# Fitting an antibody to a TusA-related sulfurtransferase

A surface that mixes charged and oily side chains poses a double problem: a binder must cover the nonpolar patches without stranding nearby charges away from water. This site, on a TusA-related sulfurtransferase from Bacillota, spreads such a mixture across strands, helices and loops. The binder is an antibody Fv.

Target sequence: MTKQEFLKKIDTDKLNIGEYIIILDKLSDAPLVLGCVYDQGVWNVYETRERGGHFIIKKIDNEDEAFDYFYKIVLSQHNRLNN

Starting design: VH: QVQLQQSGPRLVRPSQTLSLTCAISGDSVTNTDSTWSWIRQSPSRGLEWLGRTIYYSSFANDYAVSVKSRITVNPDTSRNQFTLQLNSVTPEDTALYYCARSGVWKSAEGFDYWGQGTLVTVSS VL: QSALTQPASVSGSPGQSITISCTGTSSDVGFRDEVSWYQQHPDKAPKVLLYDASKRPSGVSSRFSGSKSGNTASLTISGLQAEDQADYHCSSDAGLGIDVFGGGTKLTVL

Co-folded model of the target and the binder:
Amino acid sequence: MTKQEFLKKIDTDKLNIGEYIIILDKLSDAPLVLGCVYDQGVWNVYETRERGGHFIIKKIDNEDEAFDYFYKIVLSQHNRLNN
Amino acid sequence: QVQLQQSGPRLVRPSQTLSLTCAISGDSVTNTDSTWSWIRQSPSRGLEWLGRTIYYSSFANDYAVSVKSRITVNPDTSRNQFTLQLNSVTPEDTALYYCARSGVWKSAEGFDYWGQGTLVTVSS
Amino acid sequence: QSALTQPASVSGSPGQSITISCTGTSSDVGFRDEVSWYQQHPDKAPKVLLYDASKRPSGVSSRFSGSKSGNTASLTISGLQAEDQADYHCSSDAGLGIDVFGGGTKLTVL
Repeated sequence: MTKQEFLKKIDTDKLNIGEYIIILDKLSDAPLVLGCVYDQGVWNVYETRERGGHFIIKKIDNEDEAFDYFYKIVLSQHNRLNN
Repeated sequence: QVQLQQSGPRLVRPSQTLSLTCAISGDSVTNTDSTWSWIRQSPSRGLEWLGRTIYYSSFANDYAVSVKSRITVNPDTSRNQFTLQLNSVTPEDTALYYCARSGVWKSAEGFDYWGQGTLVTVSS
Repeated sequence: QSALTQPASVSGSPGQSITISCTGTSSDVGFRDEVSWYQQHPDKAPKVLLYDASKRPSGVSSRFSGSKSGNTASLTISGLQAEDQADYHCSSDAGLGIDVFGGGTKLTVL
């Protein structure tokens, strides 16, 4: 899915990720972030460490594949909280 | 071809610091697509991931909870290597120590390159 | 003690299929698809067999397959051969930059 399709799907699906926030416009170092951002020529799917600082989970060339993967990451966080 | 060459002492006394080095050829410790880990193996615990260093604009480290208070992983960009430092060792730290690489690309294949292993004995 | 539970040993005869389990929690194996399997022969470093729960690196036989359901990942070896006798290890992402390993499984081919 594209970035815009992802944003629409997240708004529709009302997934519960607790205190985590989604950031799509930068590599944030704030705690409790899940992100997917184009940086250094590639899509970076990342999370932030408990004390802050980003950890890149996967680098993906294609936008559709990146947001398909990132949706799985967000869904995994929801499932962990709601079992 | 990526190769990881380990060096360091094989015998360390209790309460001392265990220090091992992993020299990298065919890749760079500053490669943003690679992560650099230490993993040990013992008969009682099997494989145990200890920690990593990763570069993106600067180095950041992640450590296993079991060793977090005693471990440091140090990258050395000038020698293209990274070291393990494990403080206050006990006989339970006796193990075969490996360094290993993993990637962050979508097609990255787990820990795909390993050093030769260094058997470290902690004994008086 | 290992973070992930594997059987200590498994055995099979040549030509048979066997399955090795790797059980964790919703915080590791059940969290993401970031599960890998390694084969280790005596006195050798581990070699990756599977990554992302089920994907094979180039050069790994299609006799090795993987799956994951809930908090359990499985490695299946079909058409057992004598050279499959080795130790097998699973690993998982545990989030926040942490990796965990299973205790290992010794496969004996009888």

All structures and changes in binding here come from computation, not experiment. Numbering is sequential along each chain, and binder residues are labelled heavy or light, so any other residue is the target's. Each design is built on, and compared with, the best so far, called the template.

## 1. Heavy D33Q

Heavy Asp33, in CDR-H1, forms a salt bridge with target Lys59. What is the consequence of D33Q for binding?

Predicted binding is greatly reduced, and the starting design remains the template. No reliable bound structure emerges. Glutamine can form hydrogen bonds but is neutral, which suggests that the charge pairing matters.

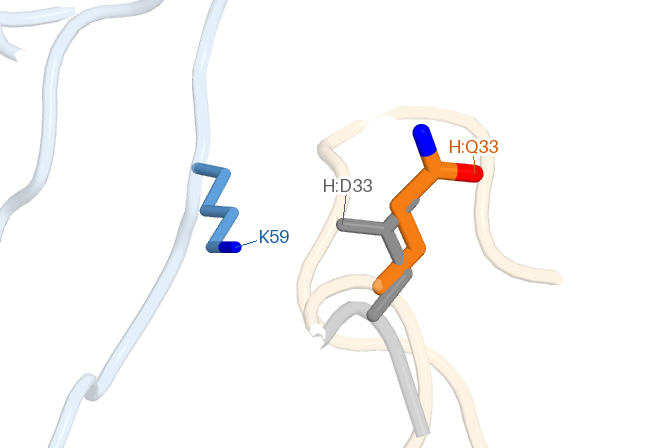
Heavy D33Q beside target Lys59, with the old side chain in gray, the new one in orange and target residues in blue. Each close-up shows one of several predicted models, with close polar atoms joined by dashes; the description keeps to bonds found in a majority of the models.

## 2. Heavy W105N

Heavy Trp105, in CDR-H3, rests against target Val42 and Lys59. Does W105N weaken or strengthen the association?

It sharply weakens the predicted association and is discarded. The binder cannot be placed with confidence. A small amide probably cannot replace a broad ring that covers valine and the hydrocarbon stem of lysine.

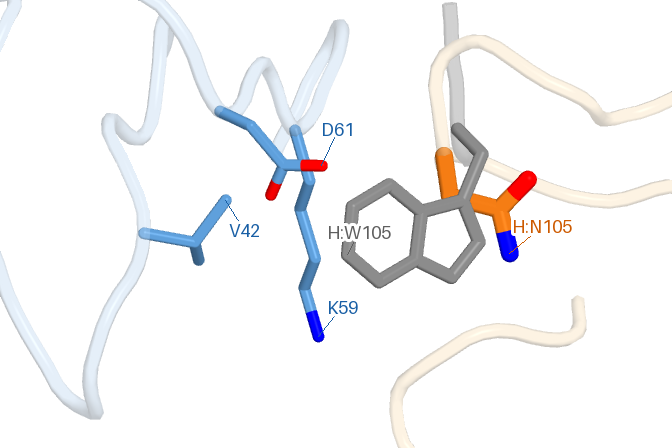
Heavy W105N with target Val42, Lys59 and Asp61.

## 3. Heavy W105D and light D33S

Heavy Trp105 covers Val42 and Lys59, while light Asp33, in CDR-L1, has no steady partner on the target. How do heavy W105D and light D33S together affect recognition?

Predicted recognition suffers badly, and neither mutation is kept. The bound arrangement is uncertain. Losing the ring may be explanation enough, as design 2 suggests, but the effects of the two mutations cannot be separated.

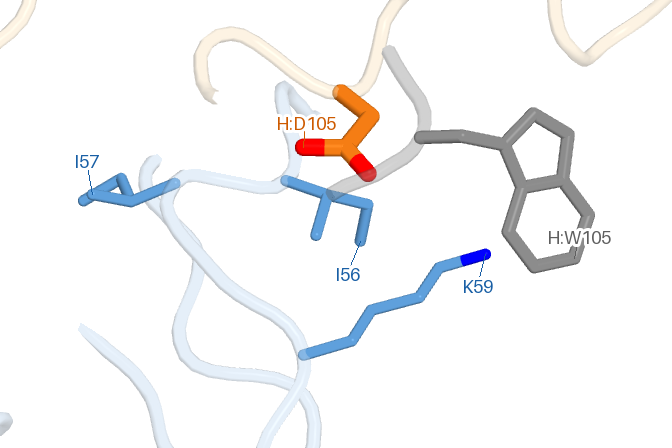
Heavy W105D with target Ile56, Ile57 and Lys59, the old binder overlaid on the new pose.

## 4. Heavy I54L and light G97S

Heavy Ile54, in CDR-H2, grazes target Arg49, and light Gly97, in CDR-L3, just reaches Glu47 and Phe55. What do heavy I54L and light G97S mean for binding?

Predicted binding is enhanced, and both mutations enter the template. Heavy Leu54 and light Ser97 each settle against Phe55, while light Leu96 loses its contact with Arg49. Better coverage of the target's phenyl ring is a likely reason, though neither mutation can be credited alone.

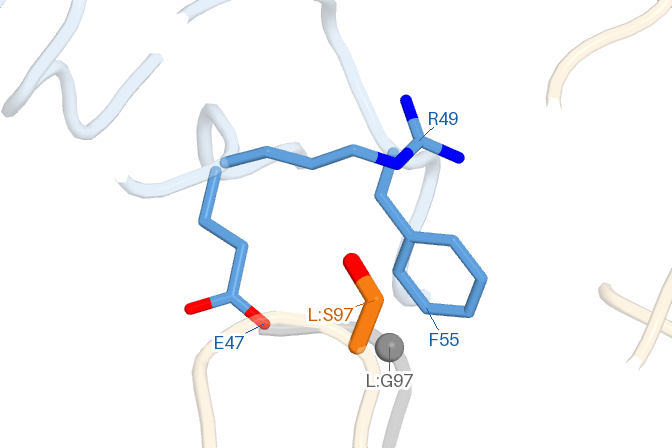
Light G97S with target Glu47, Arg49 and Phe55.

## 5. Light F31L

Light Phe31, in CDR-L1, lies against Ser76 and Arg80 on a target helix, and its backbone hydrogen-bonds to Ser76. Does F31L loosen or tighten the association?

It tightens the modelled association and is carried forward. Light Leu31 meets Leu75 and Ser76. Nearby, light Ser26 gains a hydrogen bond to Asn79, and light Ser27 contacts Ser76 and bonds to it through its backbone. The smaller side chain may let the loop sit better along the helix.

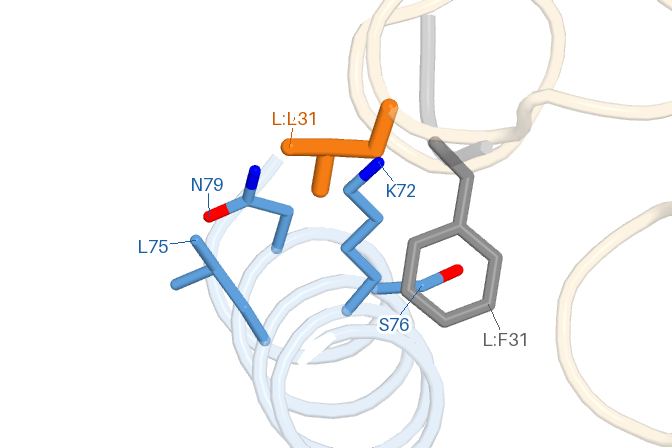
Light F31L with target Lys72, Leu75, Ser76 and Asn79, the old binder overlaid on the new pose.

## 6. Heavy L54Y and W105Y

In this template, heavy Leu54 touches Phe55 and Ile56, and heavy Trp105 touches Val42, Lys59 and Asp61. What happens to recognition with L54Y and W105Y?

Recognition is predicted to suffer greatly, so the template stands. Heavy Tyr54 keeps Phe55 and hydrogen-bonds to the backbone of target His54, but loses Ile56. Heavy Tyr105 retains only Lys59, and light Ser27 no longer rests on Ser76. Thinner packing plausibly outweighs the new bond, although either mutation could be responsible.

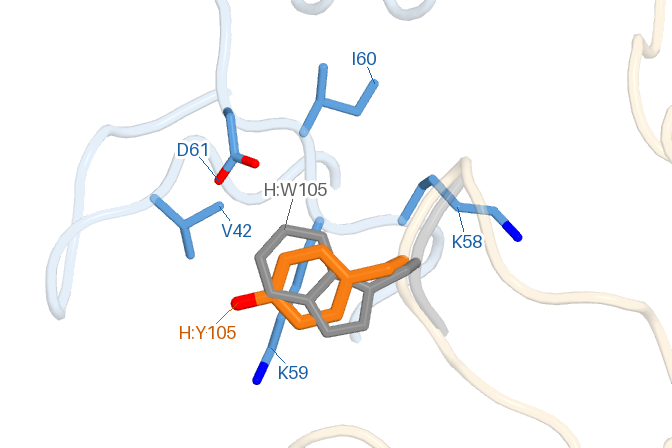
Heavy W105Y with target Val42, Lys58, Lys59, Ile60 and Asp61.

## 7. Light G30L

Light Gly30, in CDR-L1, makes no lasting contact with the target. What consequence does G30L have for binding?

Computed binding is essentially unaltered, and glycine stays. The leucine finds no partner either. Light Ser26 and Ser27 give up their earlier contacts, while light Ser27 now bonds to Asn79 and Asn83 and light Asp28 meets Ser76. These exchanges appear to cancel.

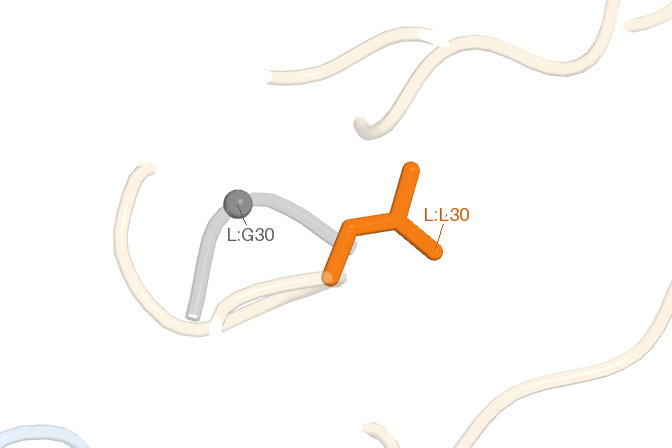
Light G30L, with no target residue near enough to draw.

## 8. Heavy R52F

Heavy Arg52, in CDR-H2, leans on target Phe55. Does R52F weaken or strengthen the association?

It greatly weakens the predicted association and is dropped. With no dependable pose, the cause is unclear. Phenylalanine might seem a natural partner for another ring, but arginine's reach, charge or hydrogen bonding may supply something that it cannot.

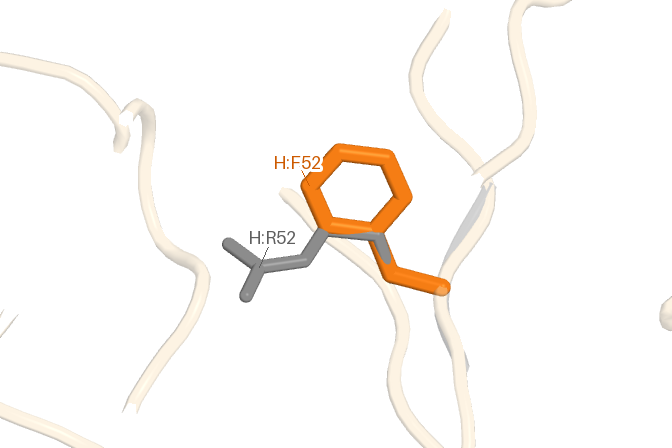
Heavy R52F, the old binder overlaid on the new pose, with no target residue near enough to draw.

## 9. Light D33N

Light Asp33, which initially had no steady target contact, forms a salt bridge with Lys72 in the current template. How does D33N affect recognition?

Predicted recognition suffers severely, and aspartate is retained. The modelling settles on no trustworthy complex. Asparagine is nearly the same shape as aspartate, so the missing charge is the likely cause. A residue's role can evidently change as other positions are mutated.

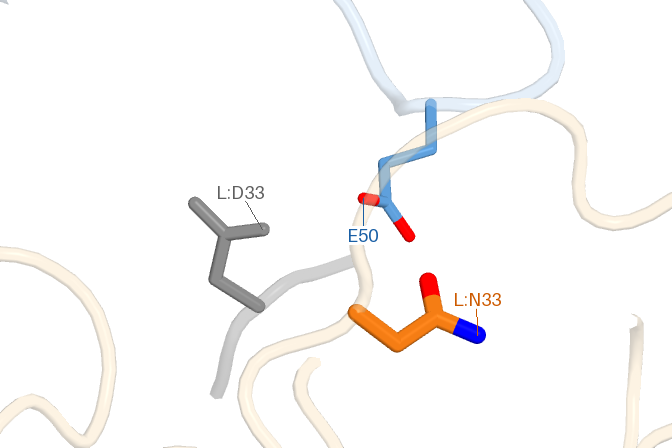
Light D33N with target Glu50, the old binder overlaid on the new pose.

## 10. Heavy S57Y

Heavy Ser57, in CDR-H2, only brushes target Gln40. What does S57Y do to binding?

Predicted binding is enhanced, and this design becomes the template. Heavy Tyr57 lies against Leu27 and Asp39 and hydrogen-bonds to Asp39 and Gln40. It seems to span a gap that serine cannot, more than offsetting the loss of light Ser26's bond to Asn79 and light Ser27's packing against Ser76.

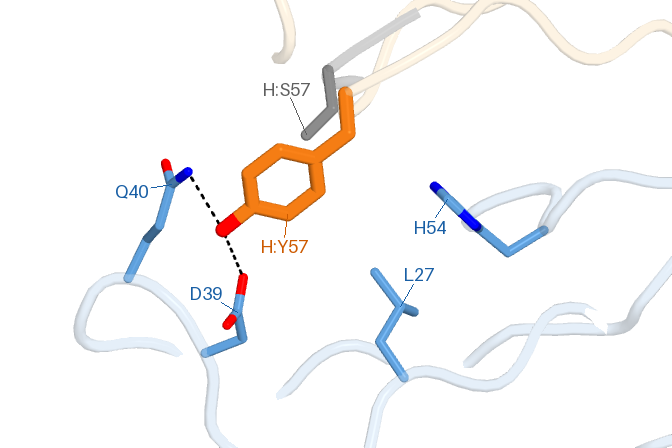
Heavy S57Y with target Leu27, Asp39, Gln40 and His54.

## 11. Light G30L on the current template

Light Gly30 still has no stable contact with the target. Does G30L change recognition in this setting?

Predicted recognition looks essentially the same, and the mutation is left out. Heavy Val104 gains contact with Lys58, and light Arg32 with Tyr69 and Lys72. The leucine itself again engages nothing on the target, probably explaining its small effect.

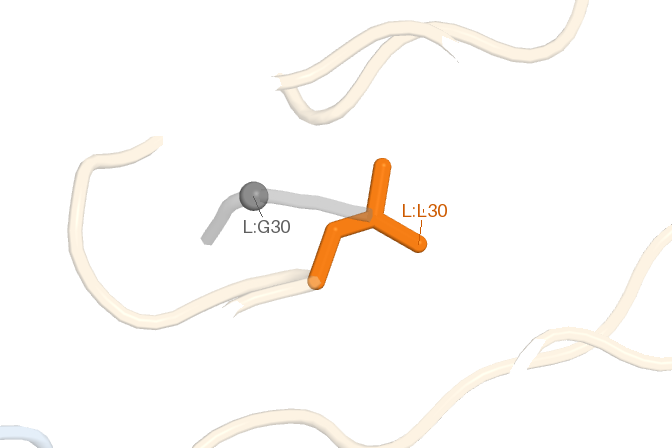
Light G30L, with no target residue within drawing range.

## 12. Heavy L54W

Heavy Leu54 sits against target Phe55 and Ile56. Is the association weaker or stronger with L54W?

It is predicted to be weaker, so leucine stays. Tryptophan touches the same residues, while light Ser97 switches its hydrogen bond from Arg49 to Glu47. The contacts do not clearly explain the loss, but a bulky ring may fit less comfortably here, which would also agree with design 6.

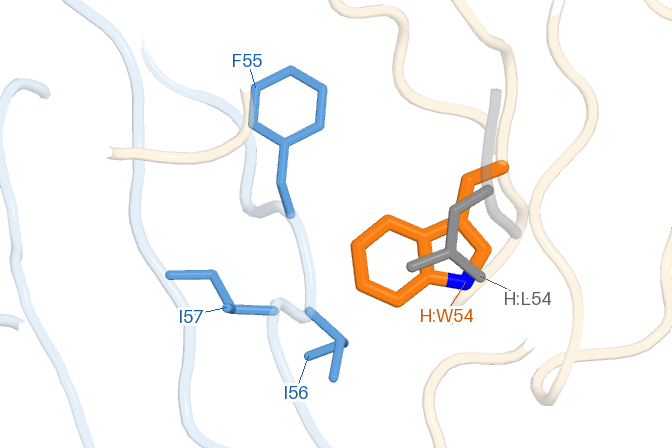
Heavy L54W with target Phe55, Ile56 and Ile57.

## 13. Heavy R52F and Y56N

Heavy Arg52 contacts Phe55. Heavy Tyr56, also in CDR-H2, nestles among Leu27, Gln40, Asn44, His54, Ile56 and Lys59, hydrogen-bonding to Asp39 and, through its backbone, to His54. How does recognition fare with R52F and Y56N?

Modelled recognition suffers, and both are set aside. Heavy Phe52 still meets Phe55, but heavy Asn56 only bonds to His54 and touches Ili56's side of the site, and heavy Tyr57 loses its packing against Asp39. Removing such a well-surrounded ring looks costly, yet R52F alone fared very poorly on an earlier template, so Y56N cannot be singled out.

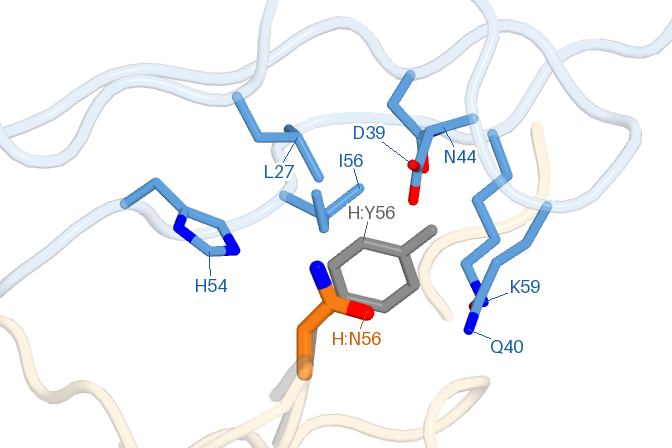
Heavy Y56N with target Leu27, Asp39, Gln40, Asn44, His54, Ile56 and Lys59.

## 14. Heavy R52D

Heavy Arg52 rests on target Phe55. What is the binding consequence of reversing its charge with R52D?

Predicted binding is much reduced, and the template is unchanged. Heavy Asp52 forms a salt bridge with Arg49, and the binder shifts. Heavy Leu54 now meets Arg49, heavy Val104 meets Phe55 and light Ser26 bonds to Asn79, but heavy Thr32 and Asp33 both let go of Lys59. The new charge pair may draw the binder away from more valuable interactions.

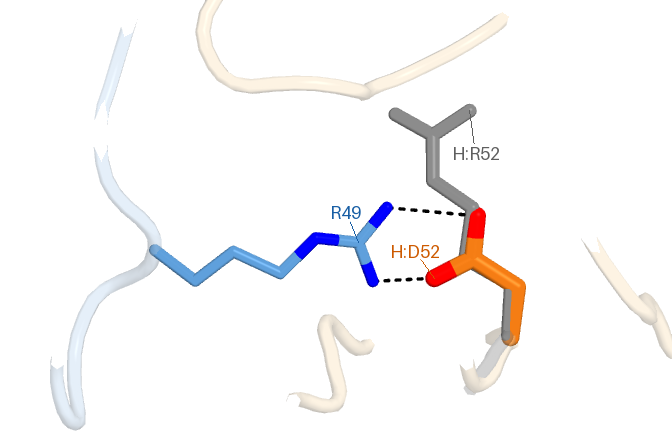
Heavy R52D with target Arg49, the old binder overlaid on the new pose.

## 15. Heavy T32Q and light L96D

Heavy Thr32, in CDR-H1, hydrogen-bonds to Lys59 through both backbone and side chain. Light Leu96, in CDR-L3, lies against Glu47, Gln77 and Arg80. Do heavy T32Q and light L96D weaken or strengthen the association?

They weaken the computed association greatly, and neither is kept. The binder adopts a different pose, with heavy Gln32 lacking a steady partner and light Asp96 against Val42. Disrupted bonding to Lys59 or repulsion from Glu47 could each contribute.

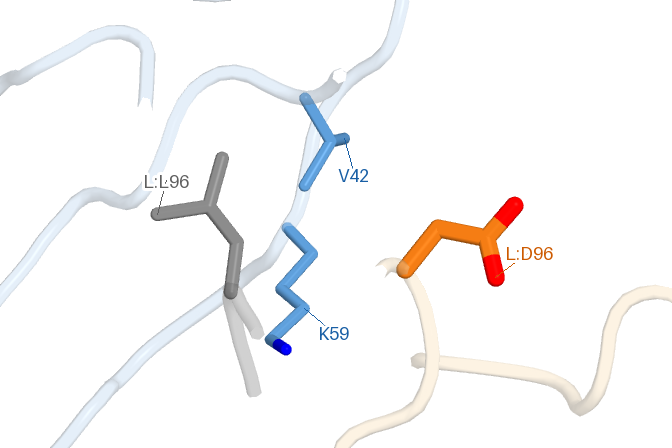
Light L96D with target Val42 and Lys59, the old binder overlaid on the new pose.

## 16. Light R32L

Light Arg32, in CDR-L1, pairs with Glu47 in the starting design but now only skims Tyr69, Lys72, Ile73 and Ser76. What effect does R32L have on recognition?

Predicted recognition is about the same, and arginine remains. Leucine makes no persistent target contact, suggesting that this position contributes little in the present template.

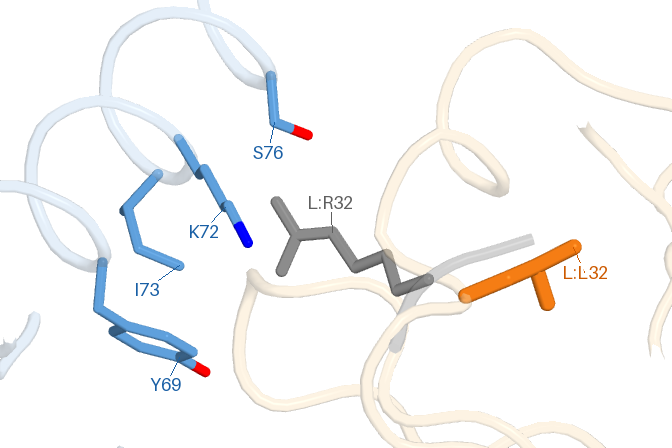
Light R32L with target Tyr69, Lys72, Ile73 and Ser76.

## 17. Light L96N

Light Leu96 fits against target Glu47, Gln77 and Arg80. What does L96N mean for binding?

Binding is expected to fall steeply, so leucine is retained. No convincing bound arrangement is found. These target residues have polar tips but hydrocarbon stems, which may favor a nonpolar neighbor. That reading also fits design 15.

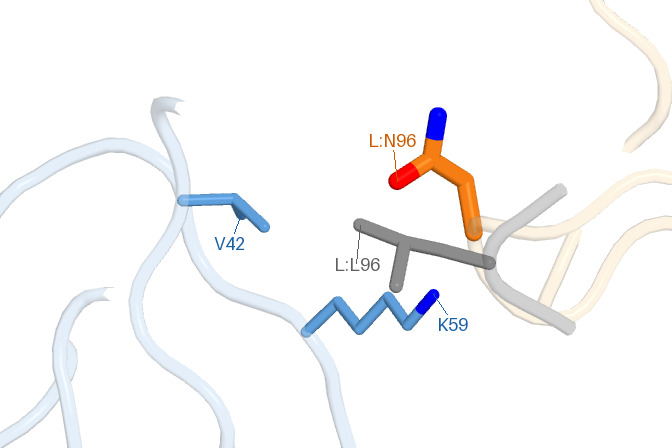
Light L96N with target Val42 and Lys59, the old binder overlaid on the new pose.

## 18. Heavy Y57K

Heavy Tyr57 contacts Leu27 and Asp39 and hydrogen-bonds to Asp39 and Gln40. Does Y57K weaken or strengthen the association?

It is predicted to do neither appreciably, and tyrosine stays. Heavy Lys57 reaches Leu27 and forms a salt bridge with Asp39. Heavy Tyr56 trades packing against Gln40 for a hydrogen bond, and light Ser26 regains its bond to Asn79. Lysine's long stem and charged tip apparently stand in for tyrosine's ring and hydroxyl.

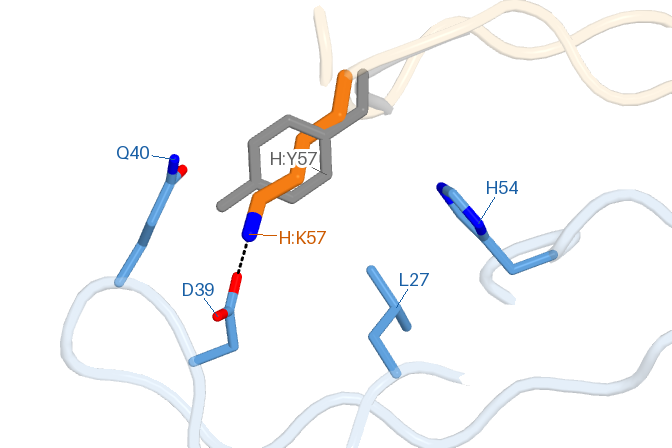
Heavy Y57K with target Leu27, Asp39, Gln40 and His54.

## The resulting binder

Design 10 is the best overall. It carries heavy I54L and S57Y with light F31L and G97S, and is predicted to bind far better than the starting design, with a confidently modelled interface.

Final sequence: VH: QVQLQQSGPRLVRPSQTLSLTCAISGDSVTNTDSTWSWIRQSPSRGLEWLGRTLYYYSFANDYAVSVKSRITVNPDTSRNQFTLQLNSVTPEDTALYYCARSGVWKSAEGFDYWGQGTLVTVSS VL: QSALTQPASVSGSPGQSITISCTGTSSDVGLRDEVSWYQQHPDKAPKVLLYDASKRPSGVSSRFSGSKSGNTASLTISGLQAEDQADYHCSSDAGLSIDVFGGGTKLTVL

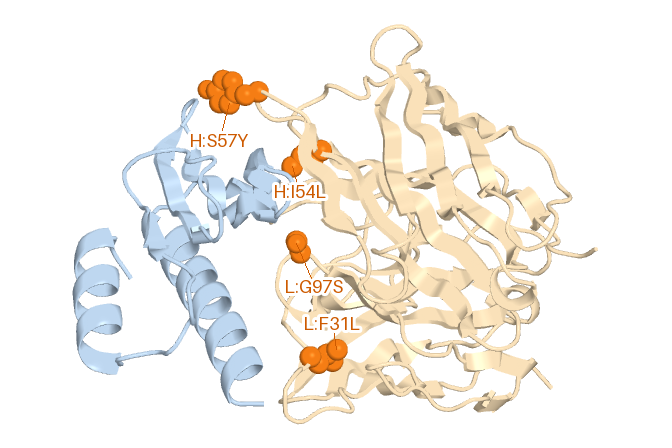
The whole final complex, with the target in pale blue, the binder in pale orange and side chains that differ from the start as orange spheres.

## What this target wants from a binder

The predictions favor a firm hold on target Lys59. Heavy Asp33 supplies a negative charge, heavy Thr32 hydrogen bonds, and heavy Trp105 a broad ring that also covers Val42. Heavy Val104 and Lys106 pair with Lys59 backbone to backbone.

Around target Phe55 and Ile56, they favor arginine at heavy 52, a medium-sized aliphatic side chain such as leucine at heavy 54, and probably tyrosine at heavy 56. Heavy 57 does best with tyrosine or lysine, long enough to reach Leu27 and polar enough to engage Asp39.

On the light chain, the preferred residues are an acid at 33 facing target Lys72, nonpolar leucine at 96, and leucine over phenylalanine at 31. Light Ser97 is supported only in combination with heavy Leu54. Leucine at light 30 or 32 makes little predicted difference.

The predictions argue against neutralizing Asp33 in either chain, putting small polar residues at heavy 105 or light 96, crowding heavy 54 with a large ring, or replacing heavy Arg52 with phenylalanine or aspartate. They favor new contacts that leave the hold on Lys59 and Phe55 intact.